Target, a bacterial polymerase nucleotidyl transferase domain-containing protein: MEQKEILEGLRVYKKRFSKQYGILDIGVFGSVARGDYDNESDVDIVVRLQKQDLFLLAGLKYDLEETFHRSIDIVAYRDTMNPFLKKRIDREAVYV

Starting design, a 64-residue minibinder: MKYTKKEVFELMDEGYELRKEENKDKFSKEDLEKAKKGVELIKKKVTKDDLDEKGEQYAAFFNQ

Folding the sequences together gives this model.
């Protein structure tokens, strides 16, 4: 699955579910964002939620793995998150 | 590393149950089960590197 297909799938998902799940932003980072992705790598997803909620984060992971048929590594973007991960996401992320 | 797998899994289980109660009237039974499946997927795949990078996102649920 190419980067363009992943981004379009996220765009459709965001449009359909953003109000229900409180999704403020959703995007890719890591190898998919850089364009050096292969079919065996996890897809790195970053999401900003109106409310920090493990219930919603876990549901999103499940939904996206079912949608893409790929392993998803999901990160909730927070001001208090790991600063190295935050910097990497701020540099790399492609939001839809 | 500030979190062990045992600590994170216990916090995730507690958070899921707390949020399940808060969300039982907002979401279908199917949506509640989907979130439970997502918690199990995280537990199966969490690595030491994941705990070092983002363990706190799983542990922060008490403020929700």
């Amino acid at each position: 699955m190419e980067q363009k297909e992943i981004l379009e799938g996220l765009r459709v998902y965001k449009k359909r579910f953003s109000k229900q799940y409180g999704i403020l932003d959703i995007g890719v980072f890591g190898s998919v964002a850089r364009g050096d992705y292969d079919n065996e790598s996890d897809v790195d997803i970053v999401v900003r939620l109106q409310k920090q909620d493990l219930f919603l984060l876990a549901g999103l992971k499940y939904d996206l793995e079912e949608t893409f048929h790929r392993s998803i590594d999901i990160v909730a973007y927070r001001d208090t998150m790991n600063p190295f991960l935050k910097k990497r996401i701020d540099r790399e992320a492609v939001y839809v | 590393m500030k979190y062990t797998k045992k600590e994170v899994f216990e916090l995730m289980d507690e958070g899921y149950e707390l949020r399940k109660e808060e969300n039982k009237d907002k979401f279908s039974k199917e949506d509640l089960e989907k979130a439970k499946k997502g918690v199990e997927l995280i537990k199966k795949k969490v690595t030491k590197d994941d705990l070092d990078e983002k363990g706190e996102q799983y542990a922060a649920f008490f403020n929700q």

The binder's three helices were modelled against a site centered on the target helix that carries L54, F55, L56, A58, K61, Y62 and D63. This stretch presents mostly nonpolar side chains at one end and a tyrosine flanked by charges at the other. Around it, the starting design also reached polar and charged target residues, including Q20, Y21, D53, S71, D73 and R78.

All structures and binding effects described here were predicted by computation, and none was measured in a laboratory. Each trial made one or more substitutions in the working design, meaning the best binder up to that point, and was compared with it.

## Trial 1: K54H

The substitution K54H, in helix 3, was predicted to be harmful and was not kept. Binder K54 had formed a salt bridge with target D73. Histidine is shorter than lysine and mostly uncharged at neutral pH, so it probably could not maintain that pairing. The variant could not be placed on the target reliably, leaving its own contacts unknown.

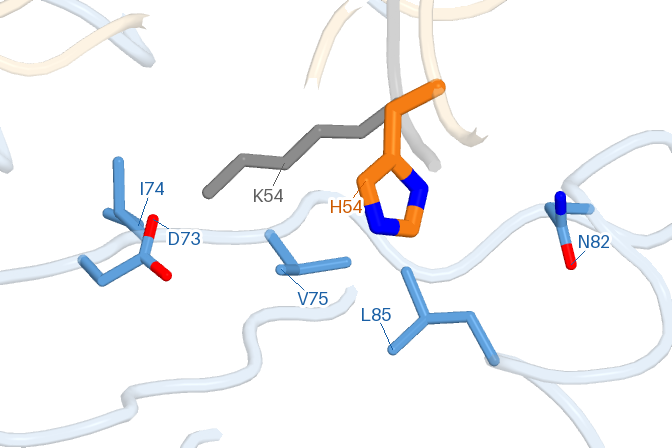
K54H, with the variant laid onto the earlier pose, showing the old side chain in gray, the new one in orange and target D73, I74, V75, N82 and L85 in blue. Here and below, any dashes link polar atoms that lie close in one sampled model; the text goes by what most predictions agree on, which may be fewer bonds.

## Trial 2: L32F

L32F, in helix 2, left computed binding about the same. Both the leucine and the phenylalanine rested against target F55. The aromatic ring found no additional partner, which suggests that either nonpolar side chain was adequate here. The working design retained L32.

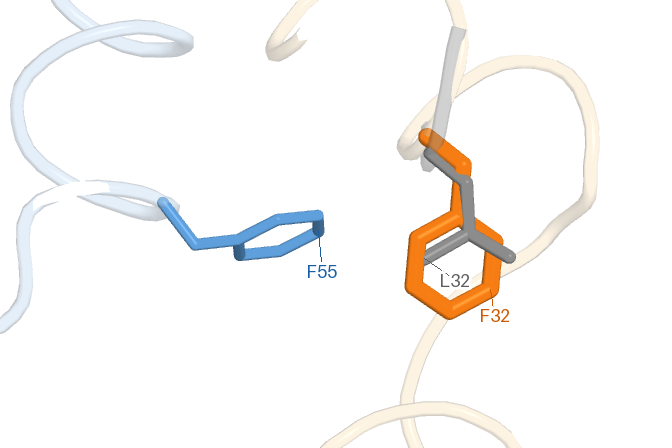
L32F beside target F55.

## Trial 3: M12D and E56Y

Together, M12D and E56Y came out far behind in the prediction. Binder M12, in helix 1, had contacted target L54, while binder E56, in helix 3, had lain along target R78 and formed a salt bridge with it. The variant had no dependable binding geometry. Putting a charge beside a leucine and removing the partner of an arginine were both plausible costs, but this trial could not separate them. Neither substitution was kept.

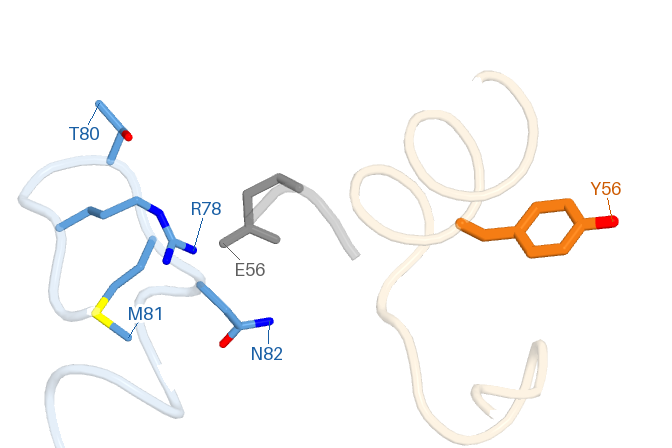
E56Y, with the variant laid onto the earlier pose, near target R78, T80, M81 and N82.

## Trial 4: F61L

Computed binding went down with F61L, in helix 3. The binder's phenylalanine had sat against target L54, and with leucine in its place the arrangement of the complex became uncertain. Leucine preserves nonpolar character but offers less surface than a broad ring, so it may have filled this space less well. F61 stayed.

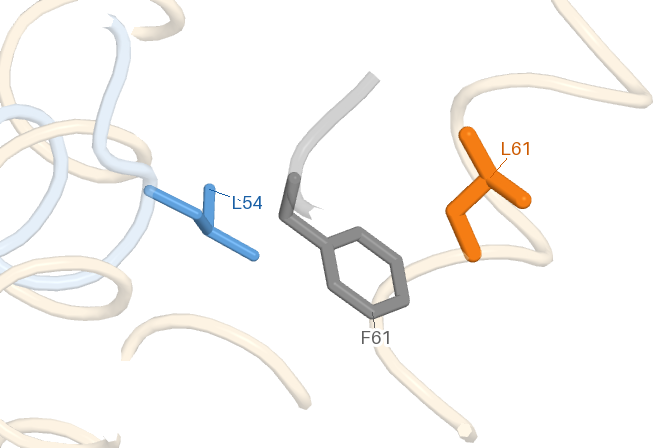
F61L, with the variant laid onto the earlier pose, beside target L54.

## Trial 5: E56F

E56F was predicted to destabilize the complex severely and was discarded. Phenylalanine cannot reproduce the salt bridge between binder E56 and target R78, and no reliable pose emerged to show a replacement contact. Both variants with an aromatic residue here had now fared badly, consistent with a need for the negative charge in the starting pose. The separate effect of M12D remained unknown.

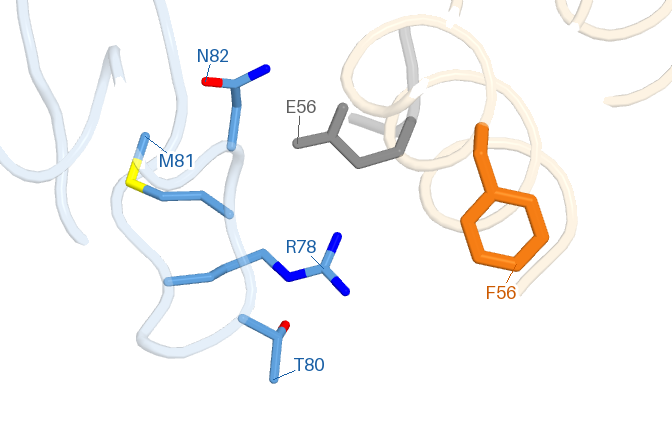
E56F with target R78, T80, M81 and N82.

## Trial 6: K34T

With K34T, in helix 2, computed binding fell sharply. Binder K34 had done two jobs, lying against target Y62 and pairing with the charge of target D63. Threonine is short and neutral, and its branched side chain is less suited to a helix. Any of these differences could have mattered, although the variant's placement was too uncertain to tell. The lysine was retained.

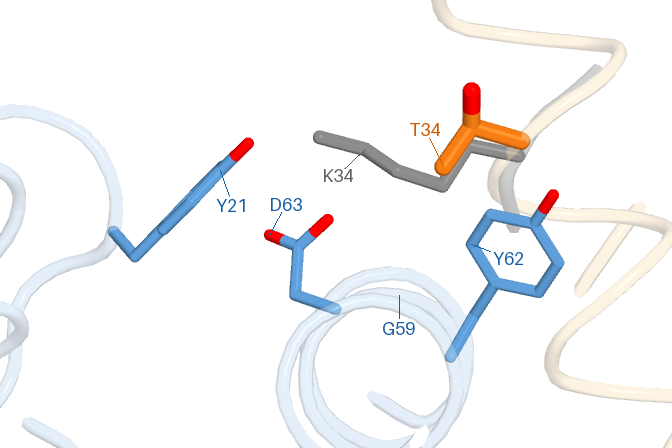
K34T, with the variant laid onto the earlier pose, near target Y21, G59, Y62 and D63.

## Trial 7: R19W

R19W, in helix 1, came out ahead in the prediction and entered the working design. Binder R19 had contacted target D53 and F55 and formed a salt bridge with D53, but it also sat near the like charge of target K51. Tryptophan kept both contacts and replaced the salt bridge with a hydrogen bond to D53. The gain may have come from removing the repulsion while offering F55 a large aromatic surface.

The binder also shifted on the target. Binder D31 gained a contact and a hydrogen bond with target Y21, and binder V39 reached target F55. In exchange, binder M12 left target L54, and binder F27 and L32 left target F55. The benefit could therefore have reflected the wider rearrangement as well as the local chemistry.

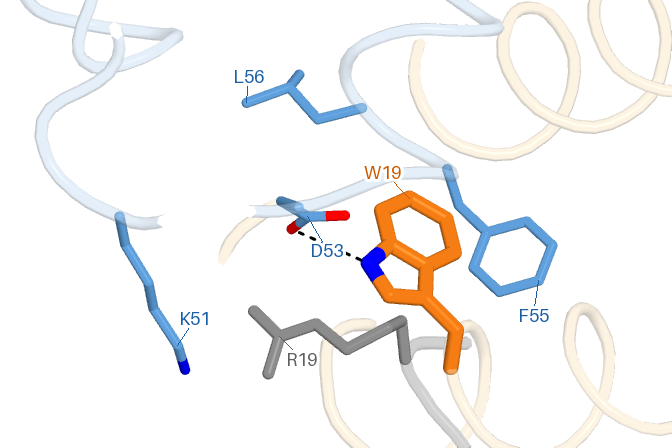
R19W with target K51, D53, F55 and L56.

## Trial 8: L41V and F61W

The pair L41V and F61W was predicted to be harmful and was not carried forward. Binder L41, in helix 2, had spanned target K61 and Y62, whereas the shorter valine reached only K61. Tryptophan at binder position 61 met target L54, as phenylalanine had. Elsewhere, a salt bridge between binder K45 and target D42 disappeared. The lost contacts could account for the decline, but neither substitution was tested alone.

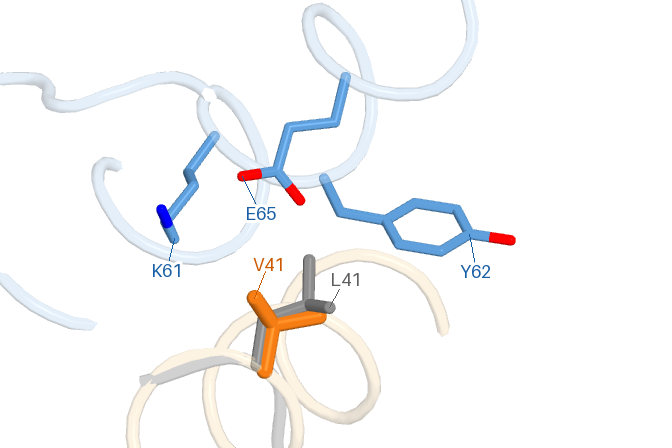
L41V with target K61, Y62 and E65.

## Trial 9: M1G and F62L

Combining M1G and F62L raised computed binding by a large margin, and both joined the working design. Binder position 1 had no persistent contact with the target before or after. Binder F62, in helix 3, had touched target L54 and F55, while its replacement made no lasting contact. Two other helix 3 residues gained contacts, however: Q57 with target L54, and Y58 with target F55.

One interpretation is that removing a bulky ring let the helix settle more favorably against these nonpolar residues. Because the substitutions were made together, a contribution from M1G could not be excluded.

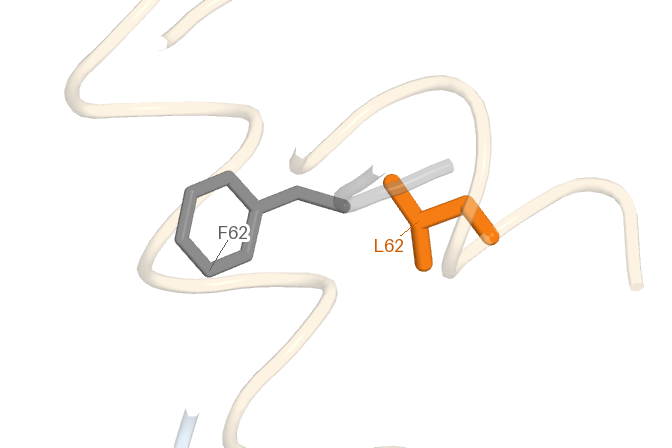
F62L, with the old binder laid onto the new pose and no target residue close enough to be drawn.

## Trial 10: D31N and I42K

D31N and I42K, both in helix 2, were together predicted to be very harmful and were dropped. Binder D31 had hydrogen-bonded to target Q20 and Y21, whereas asparagine only grazed target D63. Binder I42 had rested on target A58 and K61, whereas lysine found no stable partner. Binder L41 also lost its contact with target K61.

Asparagine is generally a weaker hydrogen-bond acceptor than aspartate, and lysine would bring a positive charge into a nonpolar contact beside another lysine. Either change, or both, could have disturbed this helix's fit.

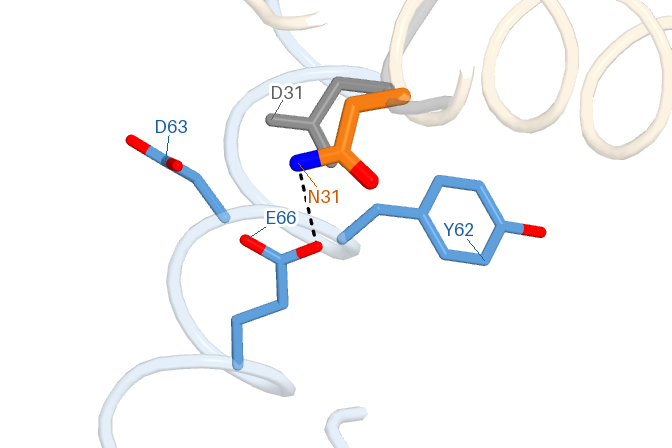
D31N, with the old binder laid onto the new pose, near target Y62, D63 and E66.

## Trial 11: W19R and I42R

The variant carrying W19R and I42R finished far behind the working design in the prediction and was set aside. It gave up the tryptophan that engaged target D53 and F55, along with the isoleucine against target A58 and K61, and could not be positioned with confidence. Arginine had already been the less favorable choice at binder position 19, and at position 42 it may have been repelled by target K61. Their shares of the loss were unresolved.

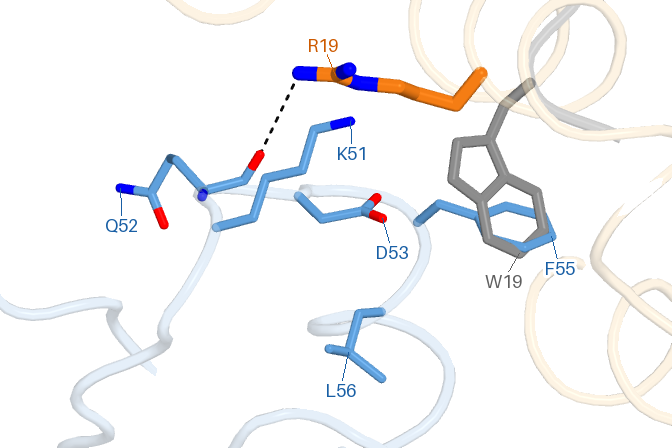
W19R with target K51, Q52, D53, F55 and L56.

## Trial 12: A35S

A35S, in helix 2, caused a large drop in computed binding. The methyl group of binder A35 had sat against target F55, and the serine variant yielded no trustworthy pose. Although serine adds only a hydroxyl, burying that group without a hydrogen-bond partner is costly, which may explain why so small a change mattered so much. Alanine was kept.

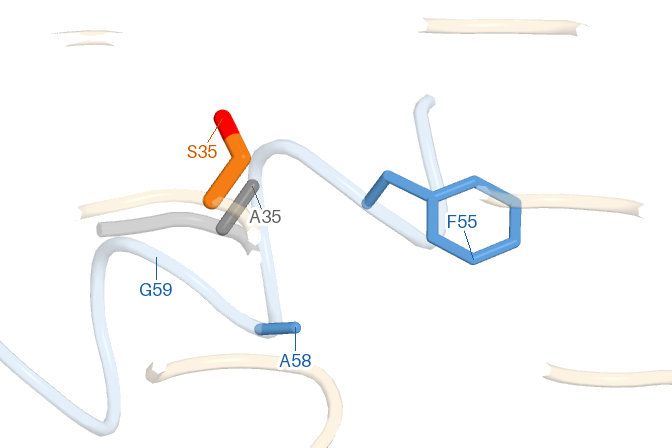
A35S, with the variant laid onto the earlier pose, near target F55, A58 and G59.

## Trial 13: G15L

G15L, in helix 1, was predicted to destabilize the complex greatly and was not adopted. Binder G15 had only brushed target F55, and leucine made a fuller contact with it. At the same time, binder Y58 and F61 lost target F55, binder Q57 lost target L54, and binder K45 came near the like charge of target K61. The added bulk appeared to gain a local contact at the expense of helix 3's fit.

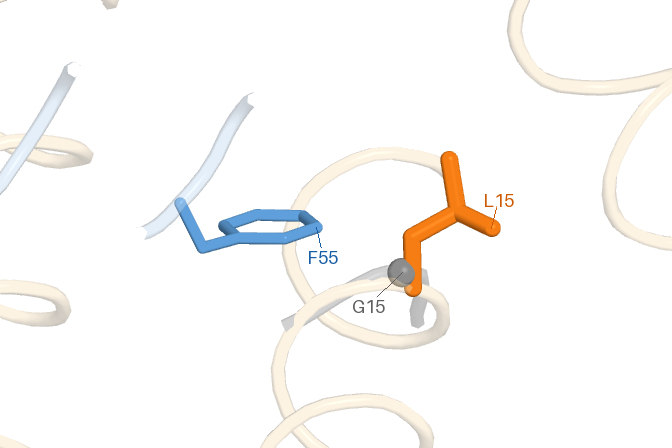
G15L beside target F55.

## Trial 14: K37L

The prediction for K37L, in helix 2, was essentially unchanged from that of the working design. Leucine lay against target Y62 just as lysine had. This contact probably used the hydrocarbon portion of the lysine and depended little on its charge. With no clear gain, K37 remained.

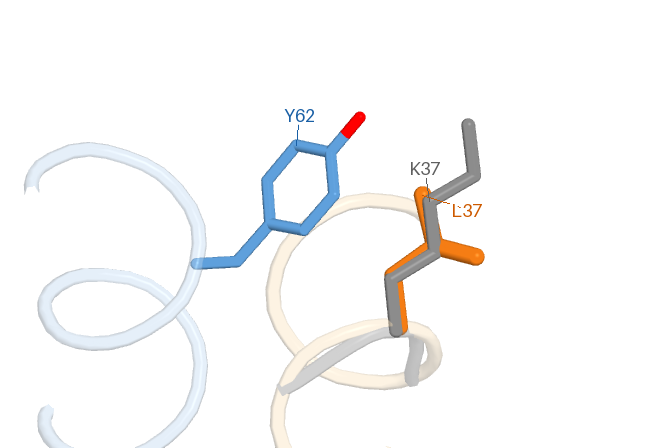
K37L beside target Y62.

## Trial 15: G38V and I42W

Computed binding went down steeply when G38V and I42W were combined in helix 2. Binder G38 had made glancing contact with target A58, K61 and Y62, and binder I42, one turn along, had rested against A58 and K61. Enlarging both may have held the binder and target helices apart, but there was no reliable pose to confirm this or to single out either substitution. Both were discarded.

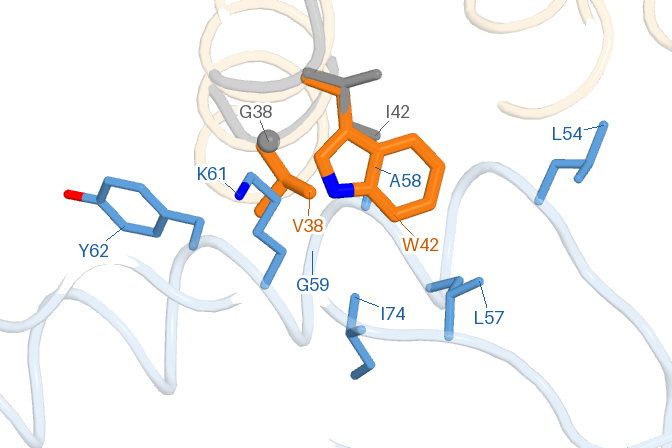
I42W and G38V, with the variant laid onto the earlier pose, near target residues including A58, K61, Y62 and I74.

## Trial 16: I42F and K45N

I42F with K45N was predicted to be harmless but offered no clear advantage. Phenylalanine at binder position 42 kept the contacts with target A58 and K61 and extended to target L57 and I74. Binder K45 had formed a salt bridge with target D42 and a hydrogen bond with target S71, whereas asparagine only skimmed target K61 and D73. Added nonpolar contact may have offset the lost polar interactions, or both effects may have been small. The working design did not change.

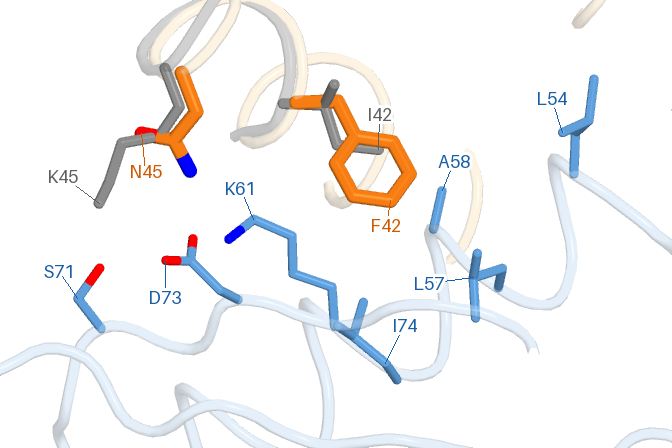
I42F and K45N with target residues including L57, A58, K61, S71, D73 and I74.

## Trial 17: G38V

On its own, G38V came out far behind in the prediction and was rejected. The variant again lacked a well-defined position on the target, so valine was enough to cause a large loss without I42W. The light contact of binder G38 with target A58, K61 and Y62 probably marked a place where the helices approached too closely to admit a branched side chain.

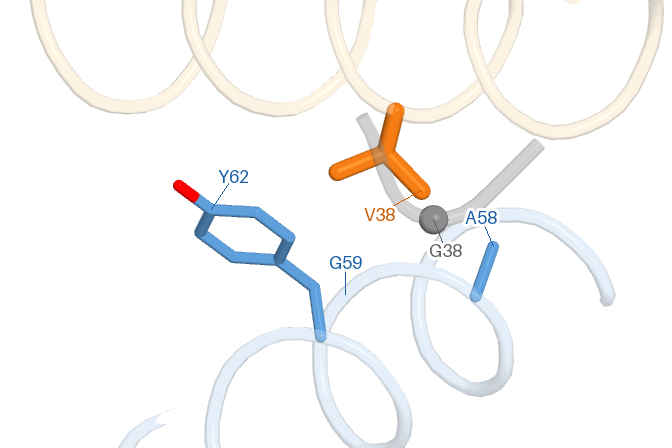
G38V with target A58, G59 and Y62.

## Trial 18: F27L

F27L, in the loop between helices 1 and 2, made little difference to computed binding. Binder F27 had touched target L56, while leucine had no consistent target contact. Elsewhere, binder K45 gained a salt bridge with target D73. The loop contact may have been minor, or the new charge pair may have compensated for it. F27 was retained.

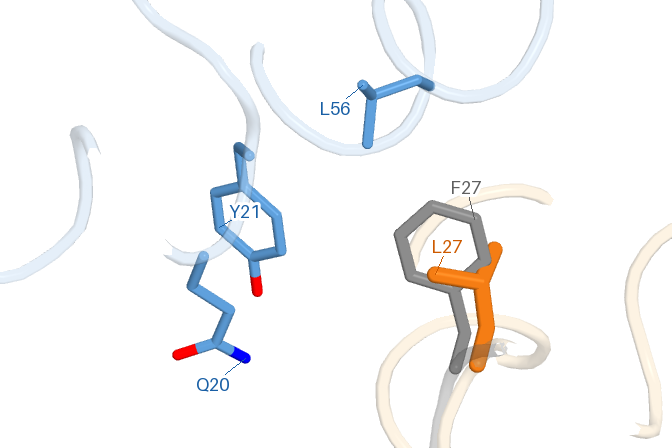
F27L with target Q20, Y21 and L56.

## The resulting design and the target's preferences

The best design overall carried M1G, R19W and F62L: GKYTKKEVFELMDEGYELWKEENKDKFSKEDLEKAKKGVELIKKKVTKDDLDEKGEQYAAFLNQ

It came out far ahead of the starting design in the prediction, and its interface was modelled with confidence.

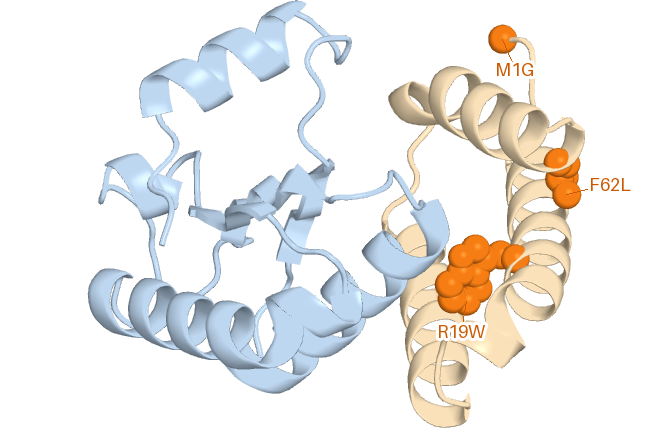
The whole final complex, with the target in pale blue, the binder in pale orange and the side chains that differ from the start as orange spheres.

The predictions favored a closely fitted, largely nonpolar surface around target L54 and F55. Binder Y16, W19, A35, V39, Y58 and F61 surrounded F55, while binder Q57 and Y58 covered L54. Tryptophan was preferred to arginine at binder position 19, where it combined aromatic contact with a hydrogen bond to target D53. Alanine was strongly preferred to serine at position 35, and phenylalanine to leucine, by a smaller margin, at position 61. Leucine at position 62 was favored in combination with M1G.

Along helix 2, the predictions favored glycine at position 38 and nonpolar side chains at positions 41 and 42, facing target A58, K61 and Y62. Polar contacts bordered this patch: binder D31 with target Q20 and Y21, binder K34 with target D63, and binder K45 with target D42 and S71. Of these, the long, positive side chain at position 34 had the most direct support. Binder K54 and E56 also mattered in the starting pose, although their salt bridges were absent from the final interface. Positions 27, 32 and 37 tolerated the nonpolar replacements tried.

The changes to avoid, according to the predictions, were added bulk at binder G15 or G38, a polar group at A35 and replacement of the charged residues at positions 34, 54 and 56. A positive charge at position 42 was also suspect, although it was tested only alongside other substitutions. Extra contact at one residue was a poor guide to computed binding, which appeared to depend more on how well the helices fitted the site together.